# Side-chain swaps in a minibinder against a ubiquitin-like domain-containing protein

The target was a ubiquitin-like domain-containing protein from Lamiales.

Target sequence: MKLVAELLTGSLFYVEVKEDDTVGDLKREIGDQENLPTDRLIFILDDFYNNRTLMDNNETPLKDYGVRDSSHIYIFFEPADDIDSPTSCPKDSASNEPSSPNAAVT

Starting binder sequence: DILEIIKRNLRFFFEVKGNRIDKRQLIEQISEAIELSPELAEKLRRIKDKIENLSDDIITIDEFEEIFEEVIEEQ

Predicted structure:
Amino acid sequence: MKLVAELLTGSLFYVEVKEDDTVGDLKREIGDQENLPTDRLIFILDDFYNNRTLMDNNETPLKDYGVRDSSHIYIFFEPADDIDSPTSCPKDSASNEPSSPNAAVT
Amino acid sequence: DILEIIKRNLRFFFEVKGNRIDKRQLIEQISEAIELSPELAEKLRRIKDKIENLSDDIITIDEFEEIFEEVIEEQ
Repeated sequence: MKLVAELLTGSLFYVEVKEDDTVGDLKREIGDQENLPTDRLIFILDDFYNNRTLMDNNETPLKDYGVRDSSHIYIFFEPADDIDSPTSCPKDSASNEPSSPNAAVT
Repeated sequence: DILEIIKRNLRFFFEVKGNRIDKRQLIEQISEAIELSPELAEKLRRIKDKIENLSDDIITIDEFEEIFEEVIEEQ
């Protein structure tokens, strides 16, 4: 099934998941697809009844929250209280790439 | 515009948390919004500063909306 995910700024993207997938599976898929911190993602489901549901249990299947094909998910982030050094997992593997000097501008 | 969208999306975040959240949770969202929309960084930093100036660690949805509207109206 395809979901519509919305970043805080209103940027929309599709993410494809299986019907049996859990909240944790969705976090991994979105984090992998969009280069976001998977372990700090917060998802809020927008329901047809103007109800917003916090999906905070990573082991709960998406469908148990009422997630369906074309459901709308809002993405938020946990504060990193205990973690000041995100050095464990560079996704880009750019540590050995000196040929892109303009990548250091930001 | 984008600042209005950020405000609306953050309202949803408040609603699921009972209309009260830790200021650090809101500040984290604003910090991520700055990375996503650097053109809004000045306004978003003003919002962060106003939130940090609140004496309590908990911010209410009413306080949040007042702060956002104040910054939106300045532009």

All structures and binding changes described here were computed by a model rather than measured.

## Variant 1

The predicted takeaway for the binder swaps Phe12Met, Phe13Ile, Glu15Pro and Glu32Asp was that binding deteriorated sharply. In helix 1, Ile13 lost the phenylalanine's contact with target Ile42, while Pro15 gave up a salt bridge to target Arg52 and probably strained the helix. Asp32 paired with target Arg40, apparently too little compensation. The starting design remained the template, the basis for further swaps.

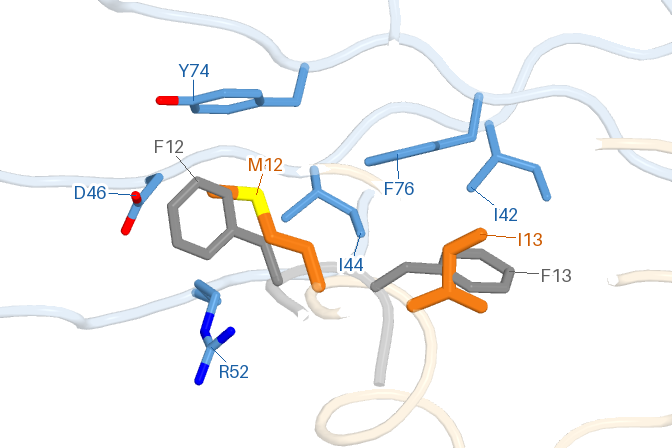
Phe12Met and Phe13Ile (old side chains gray, new orange) beside target Ile42, Arg52, Tyr74 and Phe76 (blue). In every panel, a dashed line is a polar contact in that particular model; the discussion ignores those that don't recur across predictions.

## Variant 2

The computed binding call for Ile6Leu, Gln29Pro, Glu32Arg and Ser37Thr was a large loss. In helix 2, Gln29 had rested against target Phe76 and Phe77 and hydrogen-bonded to the latter's backbone; proline did neither. Arg32 also brought a positive charge near target Arg40, a likely source of repulsion.

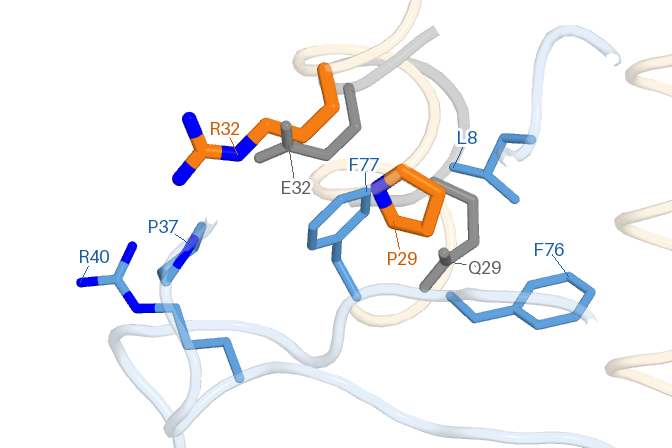
Gln29Pro and Glu32Arg with target Arg40, Phe76 and Phe77.

## Variant 3

The Ile5Trp, Val16Tyr and Arg24Val form was predicted to grip the target less tightly. Tyr16 gained a hydrogen bond to the backbone of target Leu54 but lost valine's contact with target Ile44. Val24 could not keep arginine's salt bridge to target Asp81. These losses may have outweighed both the new bond and Trp5's packing against target Thr9.

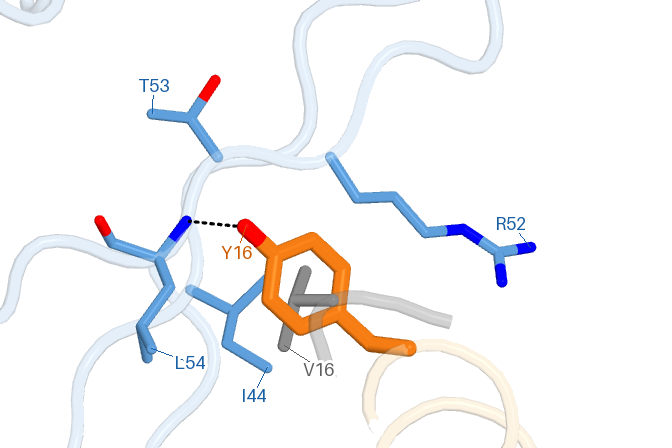
Val16Tyr beside target Ile44, Arg52 and Leu54.

## Variant 4

For Ile6Arg, Arg24Leu, Gln29Ile and Glu32Leu, modelled binding deteriorated greatly. The binder could not be placed reliably, so its new contacts were unknown. Plausible causes included putting a charge where Ile6 had met target Leu8 and Thr9, and removing the hydrogen-bonding amide of binder Gln29.

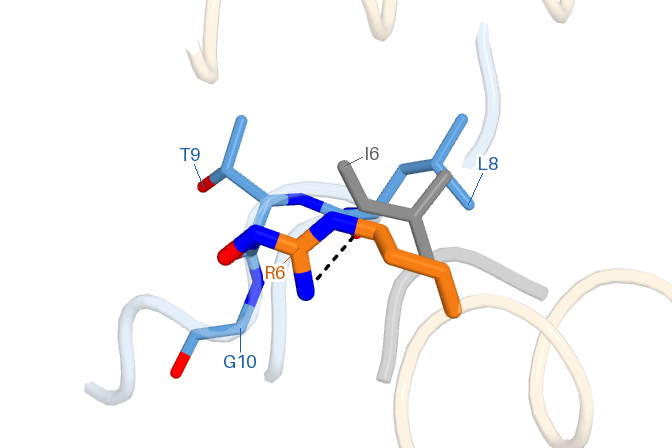
Ile6Arg with target Leu8, Thr9 and Gly10.

## Variant 5

The predicted call for Ile6Gln, Phe13Leu, Lys17Glu and Gln25Met was essentially no change in binding. Leu13 kept a hydrophobic group on target Phe76 and exchanged target Ile42 for Ile44, while binder Met25 picked up the vacated contact. Gln6 retained target Thr9 but lost Leu8. Gains and losses may have cancelled, and the template stood.

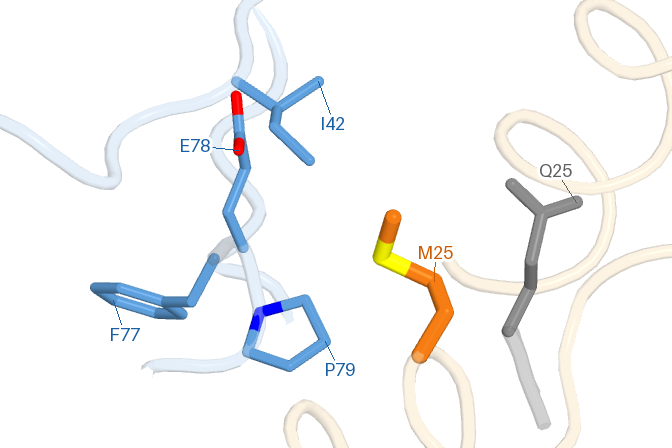
Gln25Met near target Ile42 and Pro79.

## Variant 6

With Asp1Gln, Phe12Tyr, Gln25Met and Glu28Ala, the binder was expected to hold the target more tightly. Tyr12 preserved the aromatic packing against target Arg52 and Tyr74, and Gln1 had no steady partner. Met25 and Ala28 both stayed on target Pro79, although alanine no longer reached target Phe77. No added contact explained the gain, but nonpolar neighbours may have suited the proline ring. This variant became the template.

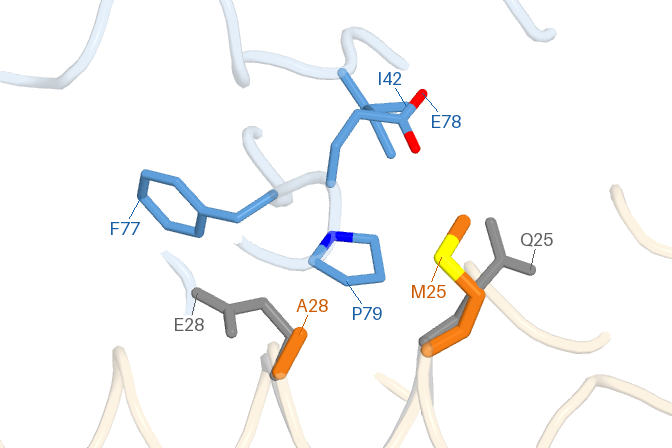
Glu28Ala and Gln25Met beside target Phe77 and Pro79.

## Variant 7

The computed takeaway for Ile2Phe, Glu15Arg, Met25Ala and Glu32Asp was much weaker binding. Arg15 replaced the acidic partner of target Arg52 with a like charge, and the salt bridge vanished. Phe2 lost touch with target Thr9, as did Ala25 with target Pro79. Asp32 merely preserved the bridge to target Arg40 that Glu32 made in this template.

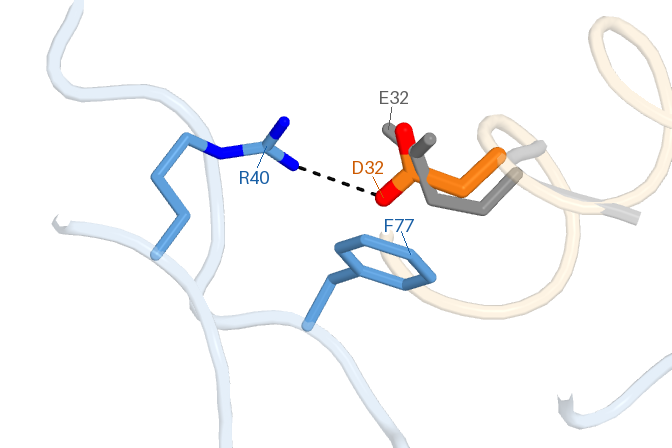
Glu32Asp with target Arg40 and Phe77.

## Variant 8

For Ile2Leu, Ile6Lys, Glu15Asp and Val16Ile, the modelled binding call was a heavy loss. Asp15 still paired with target Arg52, and Ile16 added target Thr53. The damage perhaps lay earlier in helix 1, where Leu2 left target Thr9, Lys6 lost target Leu8, and the binder's unchanged Asn9 and Leu10 slipped off target Phe76.

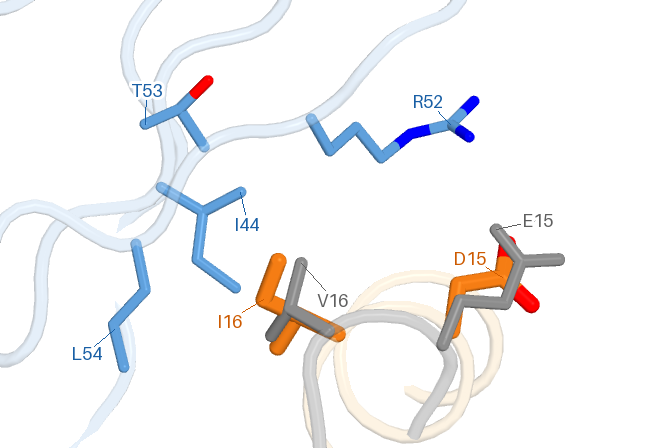
Val16Ile and Glu15Asp near target Ile44, Arg52, Thr53 and Leu54.

## Variant 9

The Arg8Asn, Leu10Phe and Lys17Met form had a looser predicted grip. Asn8 forfeited arginine's salt bridge to target Glu6. Leu10 had nestled against target Leu8 and Phe76, whereas the bulkier phenylalanine only grazed the latter, suggesting a poor fit. Met17 did settle against target Leu54.

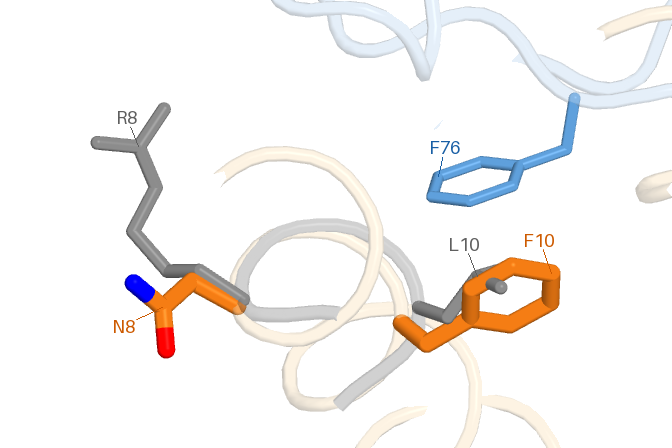
Leu10Phe and Arg8Asn with target Phe76, the old binder overlaid on the new pose.

## Variant 10

For Lys17Met, Glu32Met and Asp49Ser, the takeaway was that predicted binding improved. Met32 traded the salt bridge to target Arg40 for contact with target Pro37 while keeping Phe77, a nonpolar pair plausibly suited to flexible methionine. Elsewhere, Phe13 gained target Ile44 and Met25 gained target Ile42. Met17 only brushed the target and Ser49 had no steady contact, but no swap was tested alone. All three entered the template.

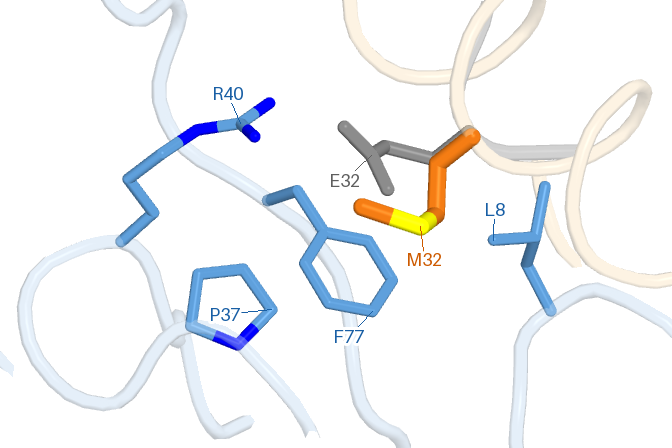
Glu32Met among target Pro37, Arg40 and Phe77.

## Variant 11

The computed call for Phe13Ala, Glu15Phe, Ala28Phe and Leu36Gly was a steep loss of binding. Ala13 fell short of target Ile42 and Ile44, Gly36 abandoned target Leu7 and Thr9, and Phe15 offered target Arg52 no countercharge. Phe28 spread across target Phe77, Glu78 and Pro79, evidently without making up the difference.

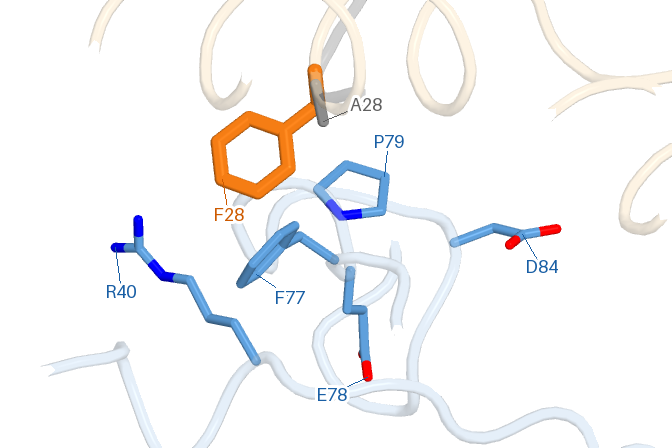
Ala28Phe beside target Phe77, Glu78 and Pro79.

## Variant 12

Carrying Ile2Leu, Leu10Ala and Phe13Leu, the binder was predicted to grip less tightly. Ala10 scarcely reached target Leu8 and Phe76, and Leu13 lost target Ile42, while binder position 2 stayed peripheral. Because Leu13 had been tolerated in variant 5, the shortened side chain at position 10 was the likelier cause, although the backgrounds differed.

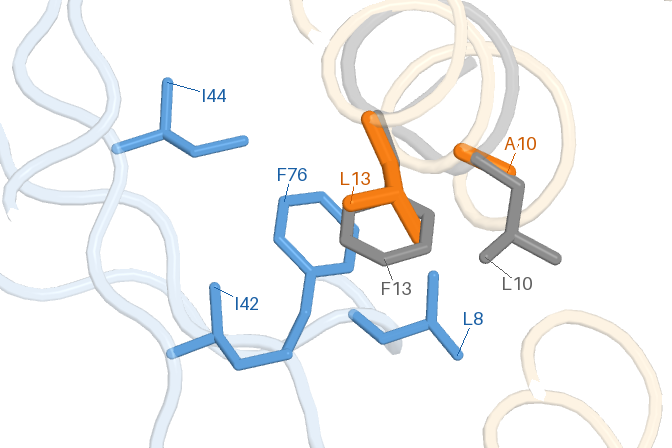
Phe13Leu and Leu10Ala with target Leu8, Ile42, Ile44 and Phe76.

## Variant 13

The modelled takeaway for Asn9Ile, Ala28Tyr and Gln29Trp was that binding deteriorated severely. No dependable arrangement of the complex emerged. In the template, Asn9 had hydrogen-bonded to target Glu6 and the backbone of target Leu7 and Leu8, which an isoleucine side chain cannot do. Losing that amide together with binder Gln29 may have removed the bonds that oriented both helices.

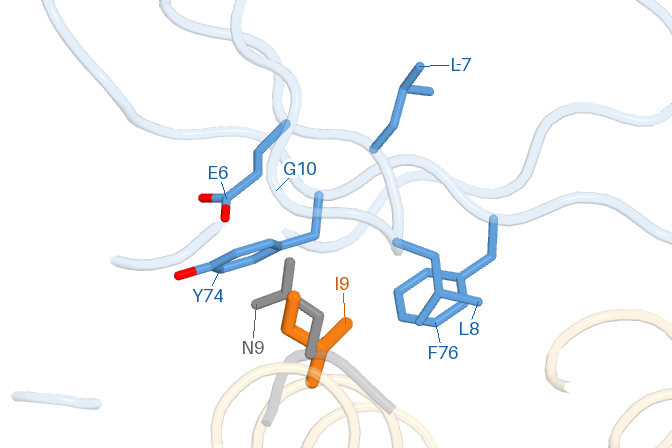
Asn9Ile with target Glu6, Leu7, Leu8, Tyr74 and Phe76.

## Variant 14

For Ile6Phe, Phe13Met and Gln29Gly, the predicted binding call was a large loss. Met13 retained phenylalanine's partners, but Phe6 lost target Thr9, and Gly29 surrendered both the packing on target Phe76 and Phe77 and the backbone hydrogen bond. Glycine may also have loosened helix 2, where Met25 parted from target Pro79 and Leu36 from target Leu7.

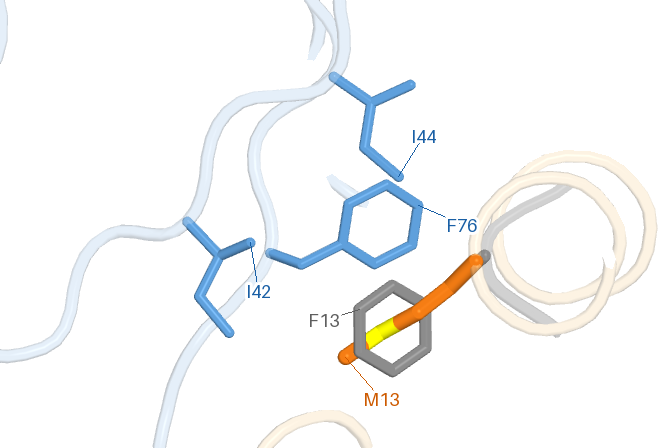
Phe13Met beside target Ile42, Ile44 and Phe76.

## Variant 15

The Ile5Leu, Phe13Glu, Arg24Lys and Ala28Leu form was computed to hold the target far less tightly. Glu13 lost target Ile42 and set a carboxylate against target Ile44 and Phe76, where shedding water was probably costly. Added contacts from Leu5 to target Gly10 and from Leu28 to target Phe77 and Glu78 did not rescue the variant.

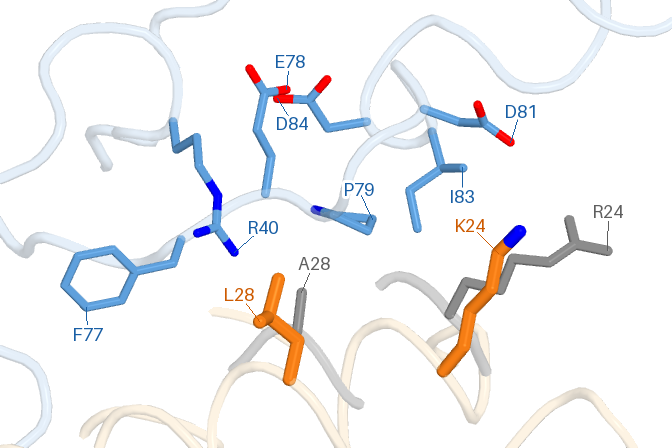
Ala28Leu and Arg24Lys near target Phe77, Glu78, Pro79 and Asp81.

## Variant 16

With Ile6Val, Tyr12Ile and Glu15Arg, expected binding deteriorated. The smaller Val6 and Ile12 kept their target partners, although Asn9 lost target Tyr74 and Phe13 lost target Ile44. As in variant 7, reversing the charge at binder position 15 broke the bridge to target Arg52, a likely contributor.

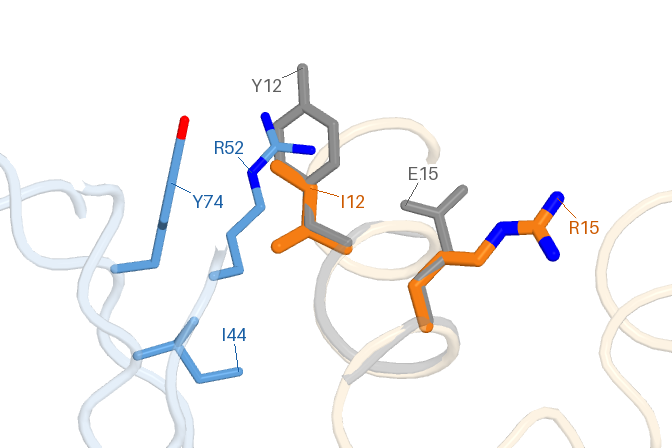
Tyr12Ile and Glu15Arg with target Ile44, Arg52 and Tyr74.

## Variant 17

The modelled binding call for Tyr12Glu, Phe13Val and Arg24His was a major loss. Glu12 left target Tyr74 and paired with target Arg52, but binder Glu15 lost its own bridge, so the extra acid seemed only to compete. Val13 kept target Phe76 without reaching Ile42 or Ile44. His24 leaned on target Pro79.

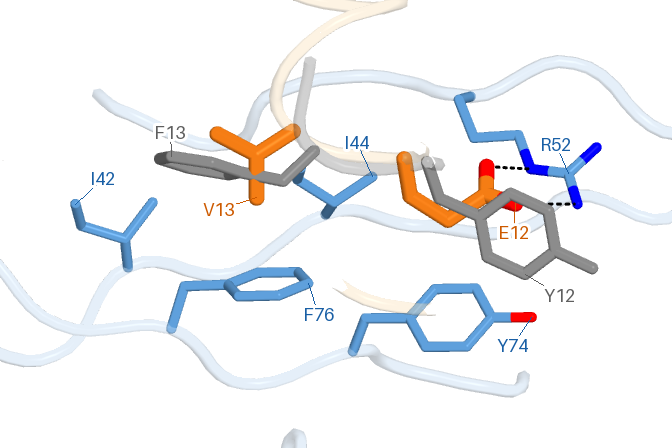
Phe13Val and Tyr12Glu beside target Ile42, Ile44, Arg52, Tyr74 and Phe76.

## Variant 18

The Met25Thr, Glu42Tyr and Glu66Arg form was predicted to grip the target more tightly. Thr25 largely withdrew from target Ile42 and Pro79, while neighbouring binder Arg24 gained a hydrogen bond to the backbone of target Ala80. The binder's Tyr42 and Arg66, in helices 3 and 4, made no steady contact but reduced its negative charge, possibly easing repulsion from the acidic target. These effects could not be separated, and all three swaps joined the template.

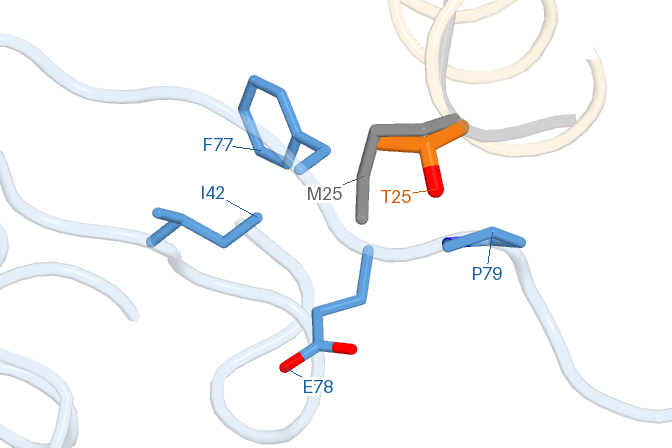
Met25Thr near target Ile42, Phe77 and Pro79.

## Variant 19

The predicted takeaway for Leu10Trp, Phe13Val and Glu15Trp was far weaker binding. Trp10 kept target Leu8 but lost Phe76, Val13 again missed target Ile42 and Ile44, and Trp15 lay against target Arg52 without a salt bridge. Bulk seemed a poor substitute for matched shape and charge.

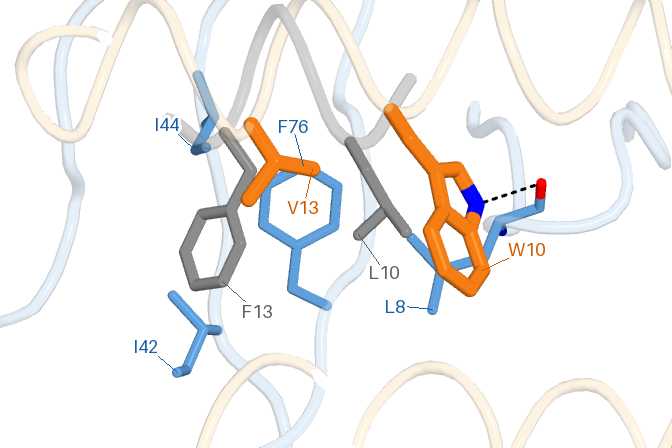
Phe13Val and Leu10Trp with target Leu8, Ile42, Ile44 and Phe76.

## The resulting design

Variant 18 was the best overall, with a confidently modelled interface and far better predicted binding than the start. It carried Asp1Gln, Phe12Tyr, Lys17Met, Gln25Thr, Glu28Ala, Glu32Met, Glu42Tyr, Asp49Ser and Glu66Arg.

Final binder sequence: QILEIIKRNLRYFFEVMGNRIDKRTLIAQISMAIELSPELAYKLRRIKSKIENLSDDIITIDEFERIFEEVIEEQ

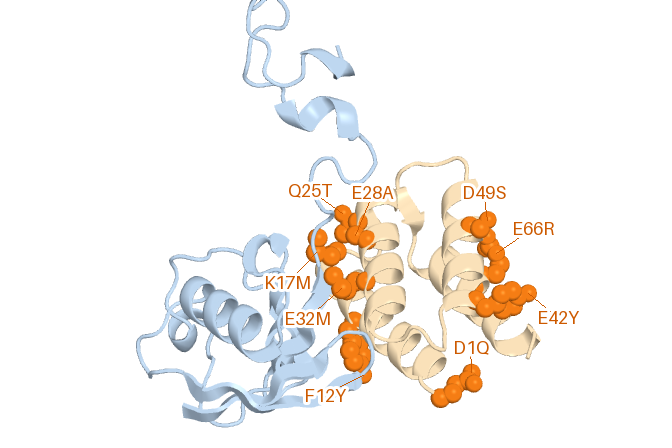
The whole final complex, with the target pale blue, the binder pale orange and side chains differing from the start as orange spheres.

## What this target wants from a binder

Because swaps came in groups, each preference is an inference. On binder helix 1, the predictions favored a fitted hydrophobic face: Ile6 and Leu10 against target Leu8, Phe13 across target Ile42, Ile44 and Phe76, and compact Val16 by target Leu54. Beside it they favored an aromatic residue at position 12 against target Tyr74, with Arg8 opposite target Glu6 and Glu15 opposite target Arg52. The amides of binder Asn9 and Gln29 appeared to anchor helices 1 and 2 to the target backbone.

Helix 2 offered more room for change. There the predictions favored small, uncharged residues at positions 25 and 28 near target Pro79, Arg24 reaching the target backbone, Met32 on target Pro37 and Phe77, and Leu36 on target Leu7 and Thr9. Every improvement also made the binder less negative.

The predictions disfavored proline or glycine in the contact helices, loss of either anchoring amide, and positive charge facing target Arg40 or Arg52. They also argued against small, β-branched or acidic residues at binder position 13, and against shrinking or enlarging Leu10. Extra packing at the rim never made up for losses at these central positions.